Engineering a minibinder against a bacterial CopG domain protein

The site on this ribbon-helix-helix CopG domain-containing protein poses a problem of mixed chemistry. Aromatic and aliphatic side chains, which favor burial, lie among arginines, lysine and aspartates, which need water or a polar partner. A binder has to cover the first kind without stranding the second.

The target sequence is: MKKEELIASRVPPDLAADLRRLEEVEHLDRSTAVRRLLYSGIREWKLEHAGKLYRENRITLARAAEDAGVPVREMMEYMKREKIPVQYDLEDFEHDLKGIYGRLGTKSSAS

The starting 84-residue minibinder is: SELKEELIEELKEIFERHKKNGDPLSPLLIELYIVLEDRIEEMPEKLSKEEVEEIAKEVKKIMKEKLKEFEKAEKERKKKKKKQ

Predicted complex (target, then binder):
Amino acid sequence: MKKEELIASRVPPDLAADLRRLEEVEHLDRSTAVRRLLYSGIREWKLEHAGKLYRENRITLARAAEDAGVPVREMMEYMKREKIPVQYDLEDFEHDLKGIYGRLGTKSSAS
Amino acid sequence: SELKEELIEELKEIFERHKKNGDPLSPLLIELYIVLEDRIEEMPEKLSKEEVEEIAKEVKKIMKEKLKEFEKAEKERKKKKKKQ
């Protein structure tokens, strides 16, 4: 309860008008609309930041996904979309395959 | 099973397409992972234990065989470039 923070900022009239239009179209109150936009923007920033560090060879693919808060598959899709070369070797692949075989195993019901 | 056969054929096509294109290993592995994850997610939750085991066995077999072949082909391409 006490851990919520108030964020306030003055915005240009054209941005305010666009925000009001989004609220009307999406049927959202101001607080919900702003929160949704902040989550989306920060998520995109996390992907961009992790992607930059990865491109600079400062972190691994797995660490980039962790830092961005997304599954490795989603980080790979981002890297492909942004044309960032991915260093994904056999060791990485074999590790990820273990997870896939585990999920396949759950497809058989005991009942 | 149809699920197994369709998956195995799709995996083989991915290997052949990347091999034909002369692609390096990484893009192949990425596509294999993405396709496998999607197909497993799409599978029904009520497969028999035997079907699950058979699918896992055939996928492991294909991965082992085709990856070895792909790496061998990639190594041969690098040798030709180095000797030129």
């Amino acid at each position: 309860m006490k851990k919520e923070e108030l964020i306030a900022s003055r915005v240009p009239p054209d941005l305010a008008a666009d925000l009001r239009r989004l609220e009307e179209v999406e049927h959202l109150d101001r607080s919900t609309a702003v929160r949704r936009l902040l989550y989306s923007g920060i998520r995109e920033w996390k992907l961009e930041h992790a992607g930059k560090l990865y491109r600079e060879n400062r972190i691994t693919l797995a660490r980039a996904a962790e830092d961005a808060g997304v599954p490795v598959r989603e980080m790979m899709e981002y890297m492909k979309r942004e044309k960032i070369p991915v260093q994904y070797d056999l060791e990485d692949f074999e590790h990820d395959l273990k997870g896939i075989y585990g999920r396949l195993g759950t497809k058989s019901s005991a009942s | 099973s149809e699920l197994k056969e369709e998956l195995i054929e799709e995996l083989k096509e991915i290997f052949e397409r990347h091999k034909k294109n002369g692609d390096p290993l990484s893009p192949l592995l990425i596509e294999l992972y993405i396709v496998l994850e999607d197909r497993i997610e799409e599978m029904p939750e009520k497969l028999s234990k035997e079907e699950v085991e058979e699918i896992a066995k055939e996928v492991k077999k294909i991965m082992k065989e085709k990856l070895k072949e792909f790496e061998k082909a990639e190594k041969e391409r690098k040798k030709k470039k180095k000797k030129q």

All structures and binding outcomes here are predicted, not measured.

At the start, binder helix 2 runs from target Tyr88 and Phe93 past Ile100 to Arg103. The following binder loop meets target Lys107, and helix 3 returns along target Leu104, Tyr101 and Phe93. Every edit is to the binder, and each candidate is compared with the parent, the best design so far.

1. The candidate p.Lys60Trp + p.Leu67Val comes out behind in the prediction. In the parent's helix 3, Lys60 rests on target Tyr101, and Leu67 on target Leu90 and Phe93. Tryptophan adds a bulky ring, while valine shortens the reach and suits a helix less well. Either could be responsible, but the candidate cannot be placed reliably on the target, so its contacts are unknown.

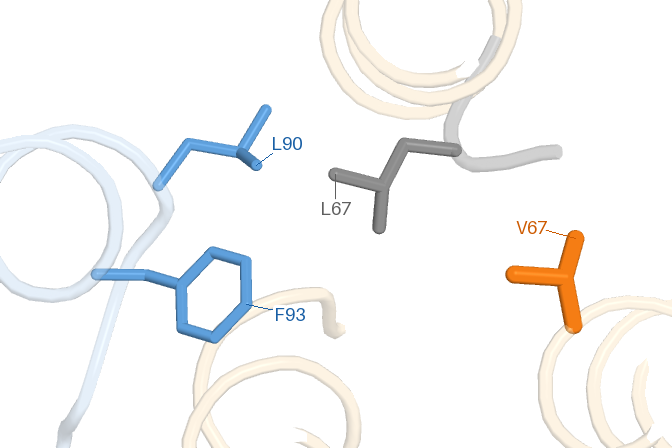
The edit p.Leu67Val is laid onto the parent's pose, with the old side chain gray, the new one orange, and target Leu90 and Phe93 blue. Dashes in these pictures mark polar contacts in a single prediction; the text goes by what most predictions agree on, which may be fewer bonds.

2. The pair p.Ile40Ser + p.Ile55Val is predicted to destabilize the complex severely. Both parent isoleucines contact target Leu104, and Ile40 also lies against target Arg103 and makes a backbone hydrogen bond to target Lys107. No dependable binding mode emerges. Both edits remove carbon from around the same leucine, which suggests a loss of hydrophobic cover.

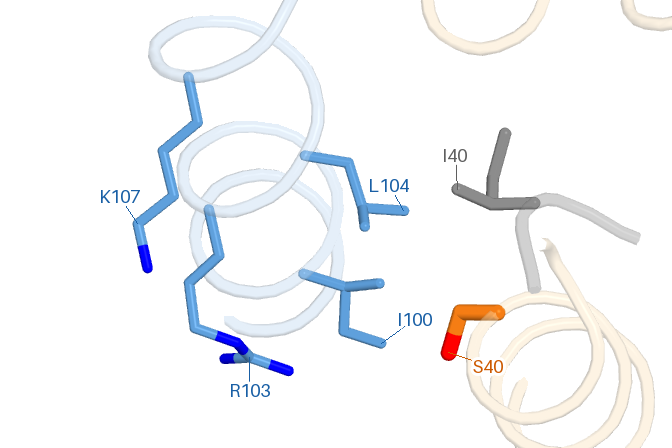
The edit p.Ile40Ser is shown with target Ile100, Arg103, Leu104 and Lys107.

3. With p.Leu29Met + p.Glu41Met, predicted affinity falls steeply. Binder Leu29 nestles among target Tyr88, Asp89, Leu90 and Phe93, whereas binder Glu41 only grazes target Lys107. Flexible methionine may fill the first site less well than branched leucine, although the candidate's position is uncertain and the lost charge could also matter.

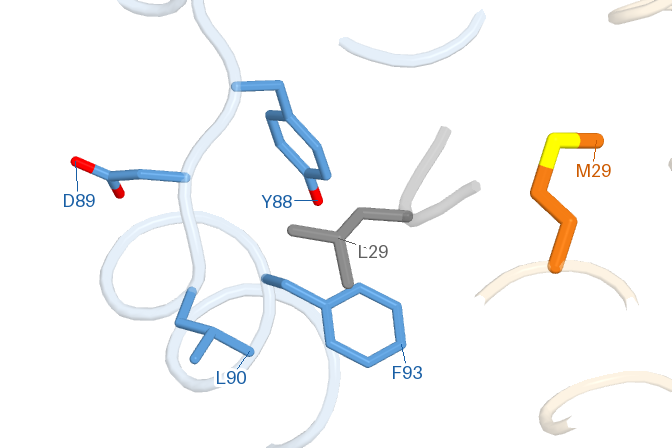
The edit p.Leu29Met is overlaid on the parent's pose beside target Tyr88, Asp89, Leu90 and Phe93.

4. Combining p.Met43Lys + p.Val59Leu gives a large predicted loss. The parent's Met43 holds target Lys107 through packing and a backbone hydrogen bond, and its Val59 touches target Tyr101. A lysine in the loop would bring like charges together, and leucine might crowd the tyrosine. Without a trustworthy model of the complex, both ideas remain inferences.

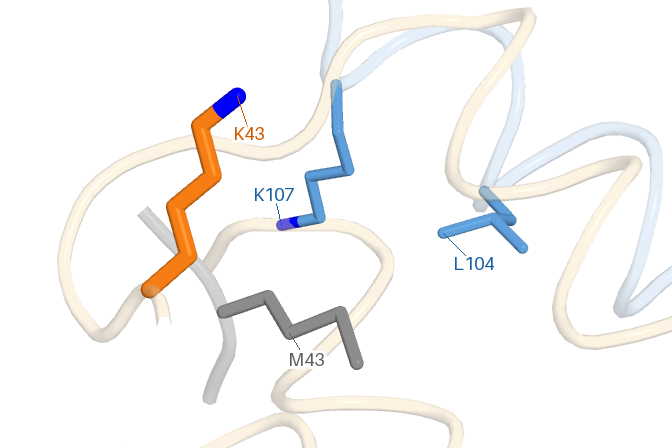
The edit p.Met43Lys is superimposed on the parent's pose near target Leu104 and Lys107.

5. The loop edits p.Lys46Glu + p.Leu47Gln are predicted to be highly damaging. Binder Lys46 hardly reaches target Lys107, but binder Leu47 leans on that residue and pairs with it backbone to backbone. The candidate finds no clear placement. Glutamine offers the same backbone groups, so the leucine side chain may help to position the loop, though the neighboring charge reversal cannot be excluded.

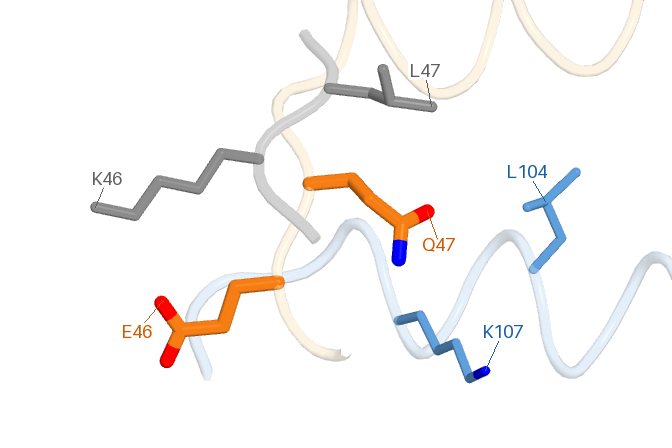
The edits p.Lys46Glu + p.Leu47Gln appear with target Leu104 and Lys107.

6. The candidate p.Met63Lys + p.Glu71Leu comes out far behind in the prediction. In the parent, Met63 lies against target Phe93, and Glu71 skims target Leu90. The new contacts are unresolved, but burying a charged lysine in place of methionine would plausibly carry a cost, because the charge must shed its water.

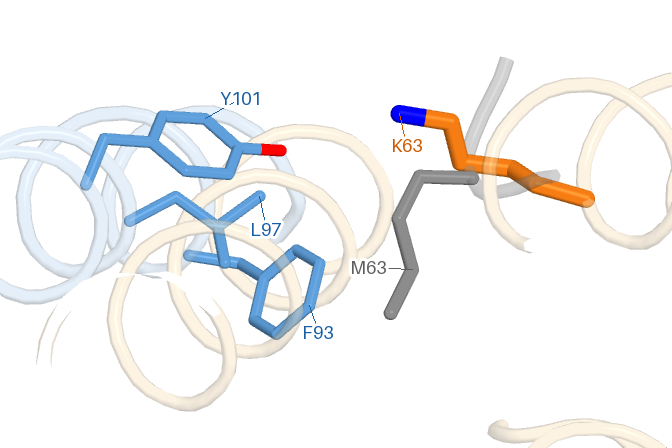
The edit p.Met63Lys is laid onto the parent's pose with target Phe93, Leu97 and Tyr101.

7. Predicted affinity falls sharply with p.Tyr33His + p.Glu37Gln. Binder Tyr33 spans target Met76, Phe93, Asp96 and Ile100, while binder Glu37 touches target Arg73 and forms a salt bridge with target Arg103. Histidine offers a smaller, more polar ring, and glutamine has no charge for the bridge. Either change could explain why no convincing complex is obtained.

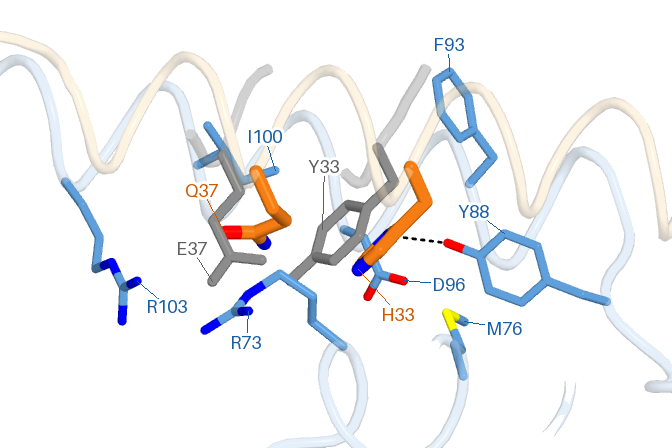
The edits p.Tyr33His + p.Glu37Gln are drawn among target Arg73, Met76, Tyr88, Phe93, Asp96, Ile100 and Arg103.

8. The pair p.Leu32Val + p.Leu36Thr is predicted to destabilize the complex. Binder Val32 keeps the leucine's contact with target Phe93, but Thr36 loses its predecessor's hold on target Ile100. The binder shifts, bringing its Ile34, Glu37 and Ala56 against target Arg73, Ile100 and Tyr101, respectively. Meanwhile binder Ile40 leaves target Arg103, and both Ile40 and Met43 lose their backbone hydrogen bonds to target Lys107. The new packing apparently fails to repay these losses.

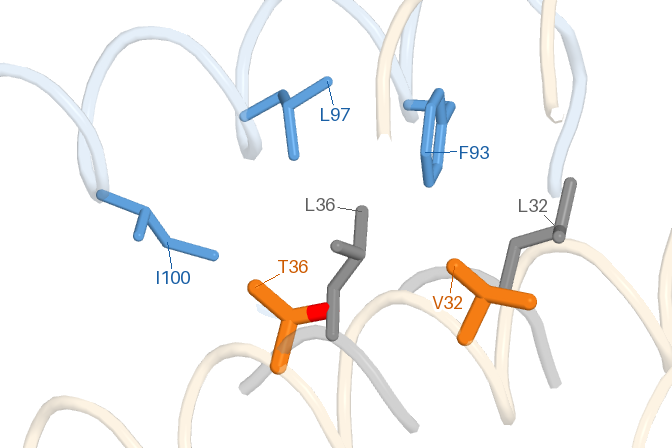
The edits p.Leu32Val + p.Leu36Thr are shown beside target Phe93, Leu97 and Ile100.

9. With p.Tyr33Leu + p.Glu37Asp, the predicted loss is large. Leucine lacks the broad ring that binder Tyr33 sets against target Phe93 and Ile100, whereas aspartate is shorter than glutamate but keeps the charge that pairs with target Arg103. The missing ring is the likelier cause, although the edits are not separated and the binding geometry is uncertain.

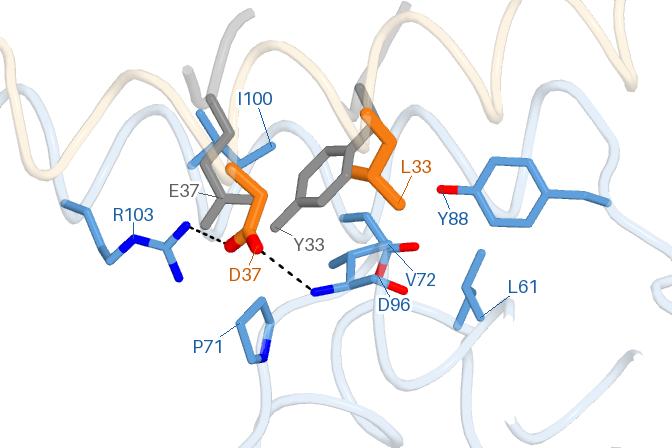
The edits p.Tyr33Leu + p.Glu37Asp appear with target residues including Val72, Tyr88, Asp96, Ile100 and Arg103.

10. The candidate p.Ile34Val + p.Glu37Asp is predicted to stabilize the complex and becomes the parent. Binder Val34 settles on target Arg73, which isoleucine only brushed. Binder Asp37 keeps the bridge to target Arg103 and trades packing on Arg73 for contact with target Val72, including a hydrogen bond to its backbone. In helix 1, binder Lys4 reaches target Lys98 and, with binder Leu7, target Tyr101. Binder Ser26 loses its bond to target Val86, and binder Ile40 releases target Leu104 and Lys107. The shorter side chains may seat helix 2 more snugly, but neither edit can take sole credit.

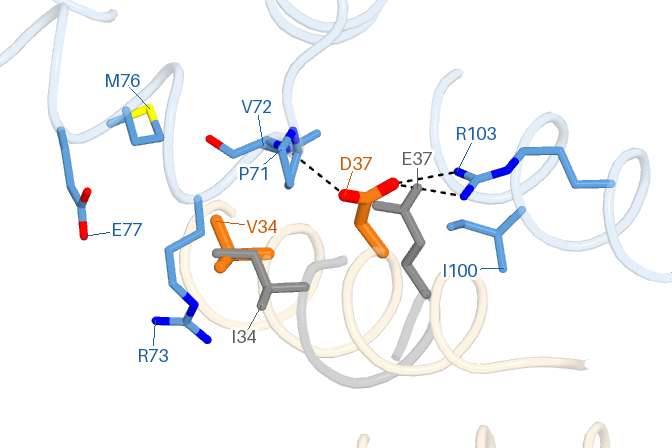
The edits p.Ile34Val + p.Glu37Asp are drawn with target Pro71, Val72, Arg73, Met76, Glu77, Ile100 and Arg103.

11. The edits p.Ile30Asp + p.Val34Glu are predicted to be severely damaging. The parent's Ile30 covers target Met76 and Tyr88, and its Val34 meets target Arg73. Glutamate might in principle pair with that arginine, yet no reliable arrangement results. A carboxylate facing methionine and an aromatic ring is a probable liability.

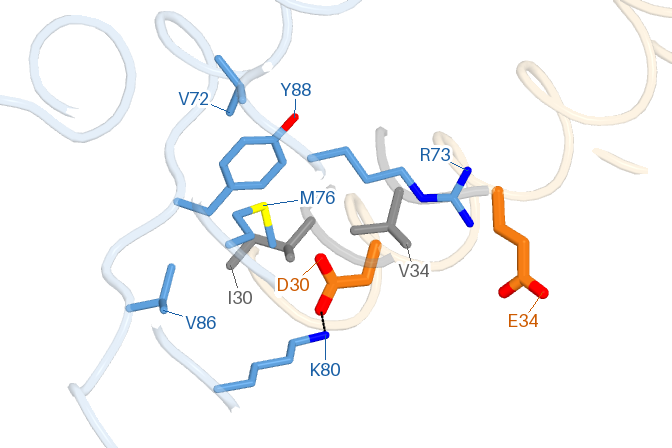
The edits p.Ile30Asp + p.Val34Glu are shown among target Val72, Arg73, Met76, Lys80, Val86 and Tyr88.

12. With p.Leu7Phe + p.Asp38Asn, predicted affinity falls a long way. Binder Phe7 does not maintain the leucine's contact with target Tyr101, and Asn38 makes a hydrogen bond to target Arg73 where aspartate made a salt bridge. Binder Lys4, Tyr33 and Val34 also part from target Lys98, Ala62 and Arg73, respectively. Weaker charge pairing is a reasonable explanation, but the larger ring in helix 1 may contribute.

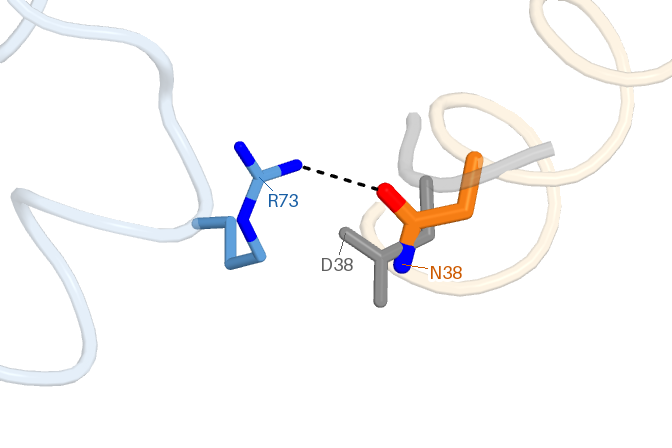
The edit p.Asp38Asn is shown next to target Arg73.

13. The pair p.Tyr33Lys + p.Pro44Ser comes out far behind in the prediction. In this parent, Tyr33 contacts target Ala62, Val72, Tyr88, Phe93, Asp96 and Ile100, and the backbone of Pro44 bonds to target Lys107. Lysine would put a charge in a mostly nonpolar pocket, and serine could loosen the loop. As with the earlier candidates lacking this tyrosine, the binder has no well-defined position.

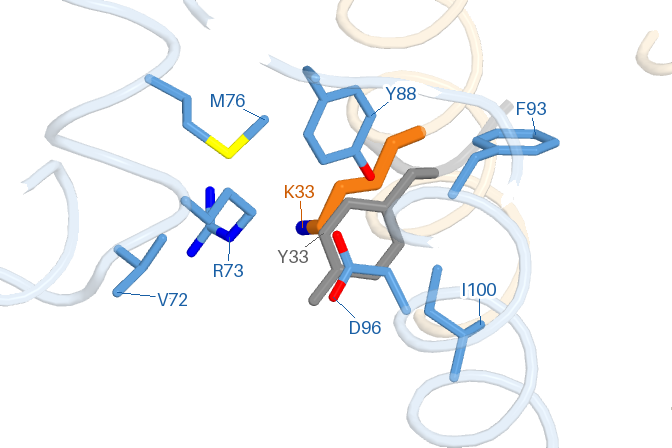
The edit p.Tyr33Lys appears among target Val72, Arg73, Met76, Tyr88, Phe93, Asp96 and Ile100.

14. Combining p.Ile8Asp + p.Val52Asn yields a predicted gain, and both edits pass into the new parent. Binder Ile8 scarcely met target Leu97, and Asp8 has no lasting target contact. Binder Asn52 retains valine's contact with target Leu104 but not with Ser108. Binder Lys4 and Leu7 disengage, while binder Val34 gains target Val72 and binder Ile40 recovers target Leu104 and its bond to Lys107. The edited residues' own contacts do not explain the gain, which may arise from this wider adjustment.

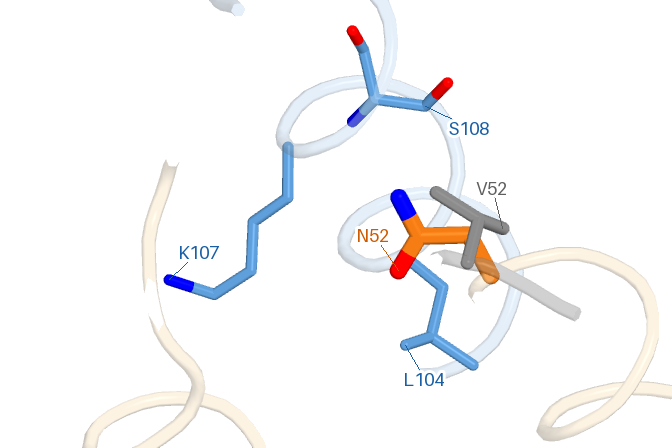
The edit p.Val52Asn is drawn with target Leu104, Lys107 and Ser108.

15. The candidate p.Ser26Lys + p.Asn52Val is predicted to be advantageous and takes over as parent. Binder Lys26 hydrogen-bonds to the target backbone at Val86, where serine used Tyr88. The restored Val52 reaches target Lys107 and Ser108 as well as Leu104. Binder Pro44 and Leu47 gain backbone bonds to target Lys107, with Leu47 also packing against it, although binder Ile30 and Met43 lose target Val86 and Leu104, respectively. A better seated loop may underlie the gain, but the share due to each edit is unknown.

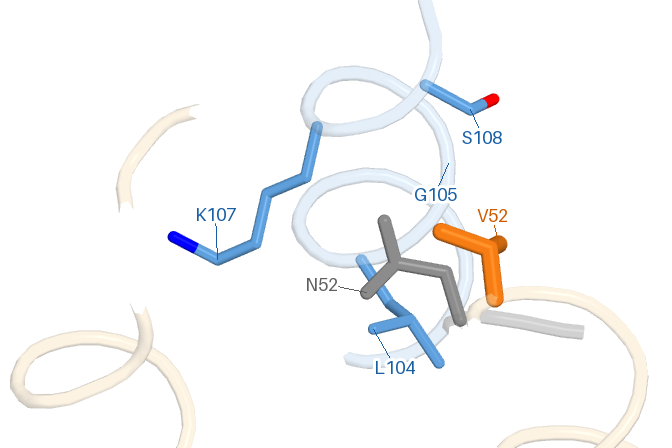
The edit p.Asn52Val is drawn with target Leu104, Gly105, Lys107 and Ser108.

16. The edits p.Leu32Asp + p.Ala56Glu are predicted to destabilize the complex greatly. Binder Leu32 rests on target Phe93, and the small Ala56 sits at the fringe of target Tyr101 and Leu104. The candidate cannot be positioned with confidence. Both edits direct carboxylates toward largely hydrophobic surface, which probably offers little to replace their water.

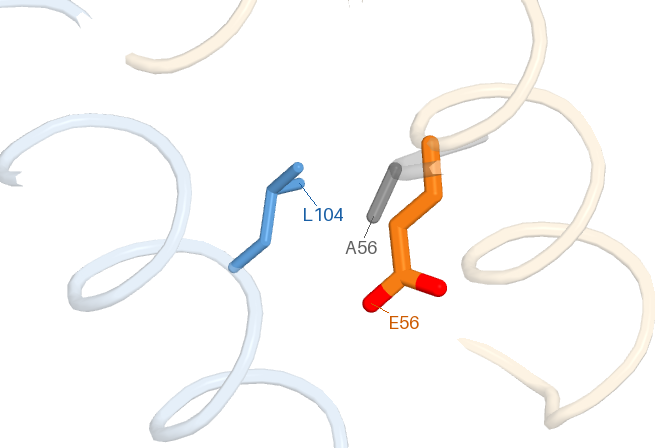
The edit p.Ala56Glu is shown beside target Leu104.

17. With p.Asp38Asn + p.Glu41Pro, there is a heavy predicted loss. The parent's Asp38 and Glu41 form salt bridges with target Arg73 and Arg103, respectively. Both charges disappear, and proline, lacking a backbone amide hydrogen, may also distort helix 2. No credible binding mode is available to distinguish these effects.

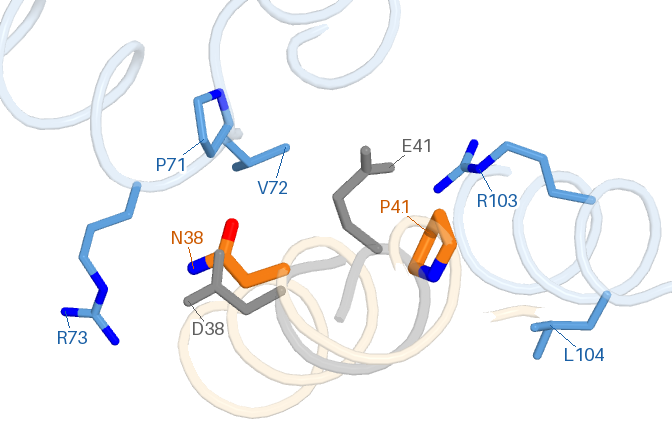
The edits p.Asp38Asn + p.Glu41Pro appear with target Pro71, Val72, Arg73, Arg103 and Leu104.

The best design overall is candidate 15, which comes out far ahead of the start in the prediction and has a confidently modelled interface. Its net edits are p.Ile8Asp + p.Ser26Lys + p.Ile34Val + p.Glu37Asp, since position 52 has returned to valine.

Its sequence is: SELKEELDEELKEIFERHKKNGDPLKPLLIELYVVLDDRIEEMPEKLSKEEVEEIAKEVKKIMKEKLKEFEKAEKERKKKKKKQ

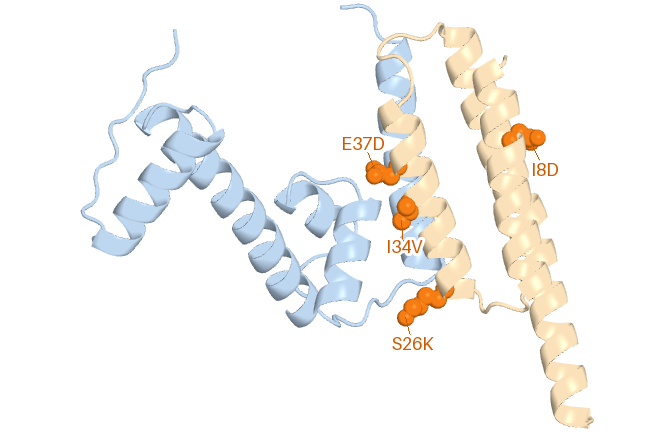
The whole final complex shows the target in pale blue, the binder in pale orange, and side chains that differ from the start as orange spheres.

For this target, the predictions favor a hydrophobic face on binder helix 2, with aromatic Tyr33 at its center. Aliphatic Leu29, Ile30, Leu32, Leu36 and Ile40 extend that face over target Met76, Tyr88, Phe93, Ile100 and Leu104. Binder helix 3 supports it with nonpolar Val52, Ile55, Val59, Met63 and Leu67, although position 52 also accommodates asparagine in one improved candidate.

Along the polar edge, the predictions favor a compact Val34 together with Asp37, and acids at binder positions 37, 38 and 41 to meet target Arg73 and Arg103. Hydrogen bonds secure both ends, from binder Lys26 to the backbone of target Val86, and from the binder backbone at Ile40, Pro44 and Leu47 to target Lys107.

Because the edits come in pairs, rules for single positions remain inferences. Taken together, the predictions favor keeping the ring at binder position 33 and avoiding charged or small polar residues at the core of the hydrophobic face, neutral replacements for the arginine-facing acids, proline within helix 2, and polar replacements for the loop's Met43, Pro44 and Leu47.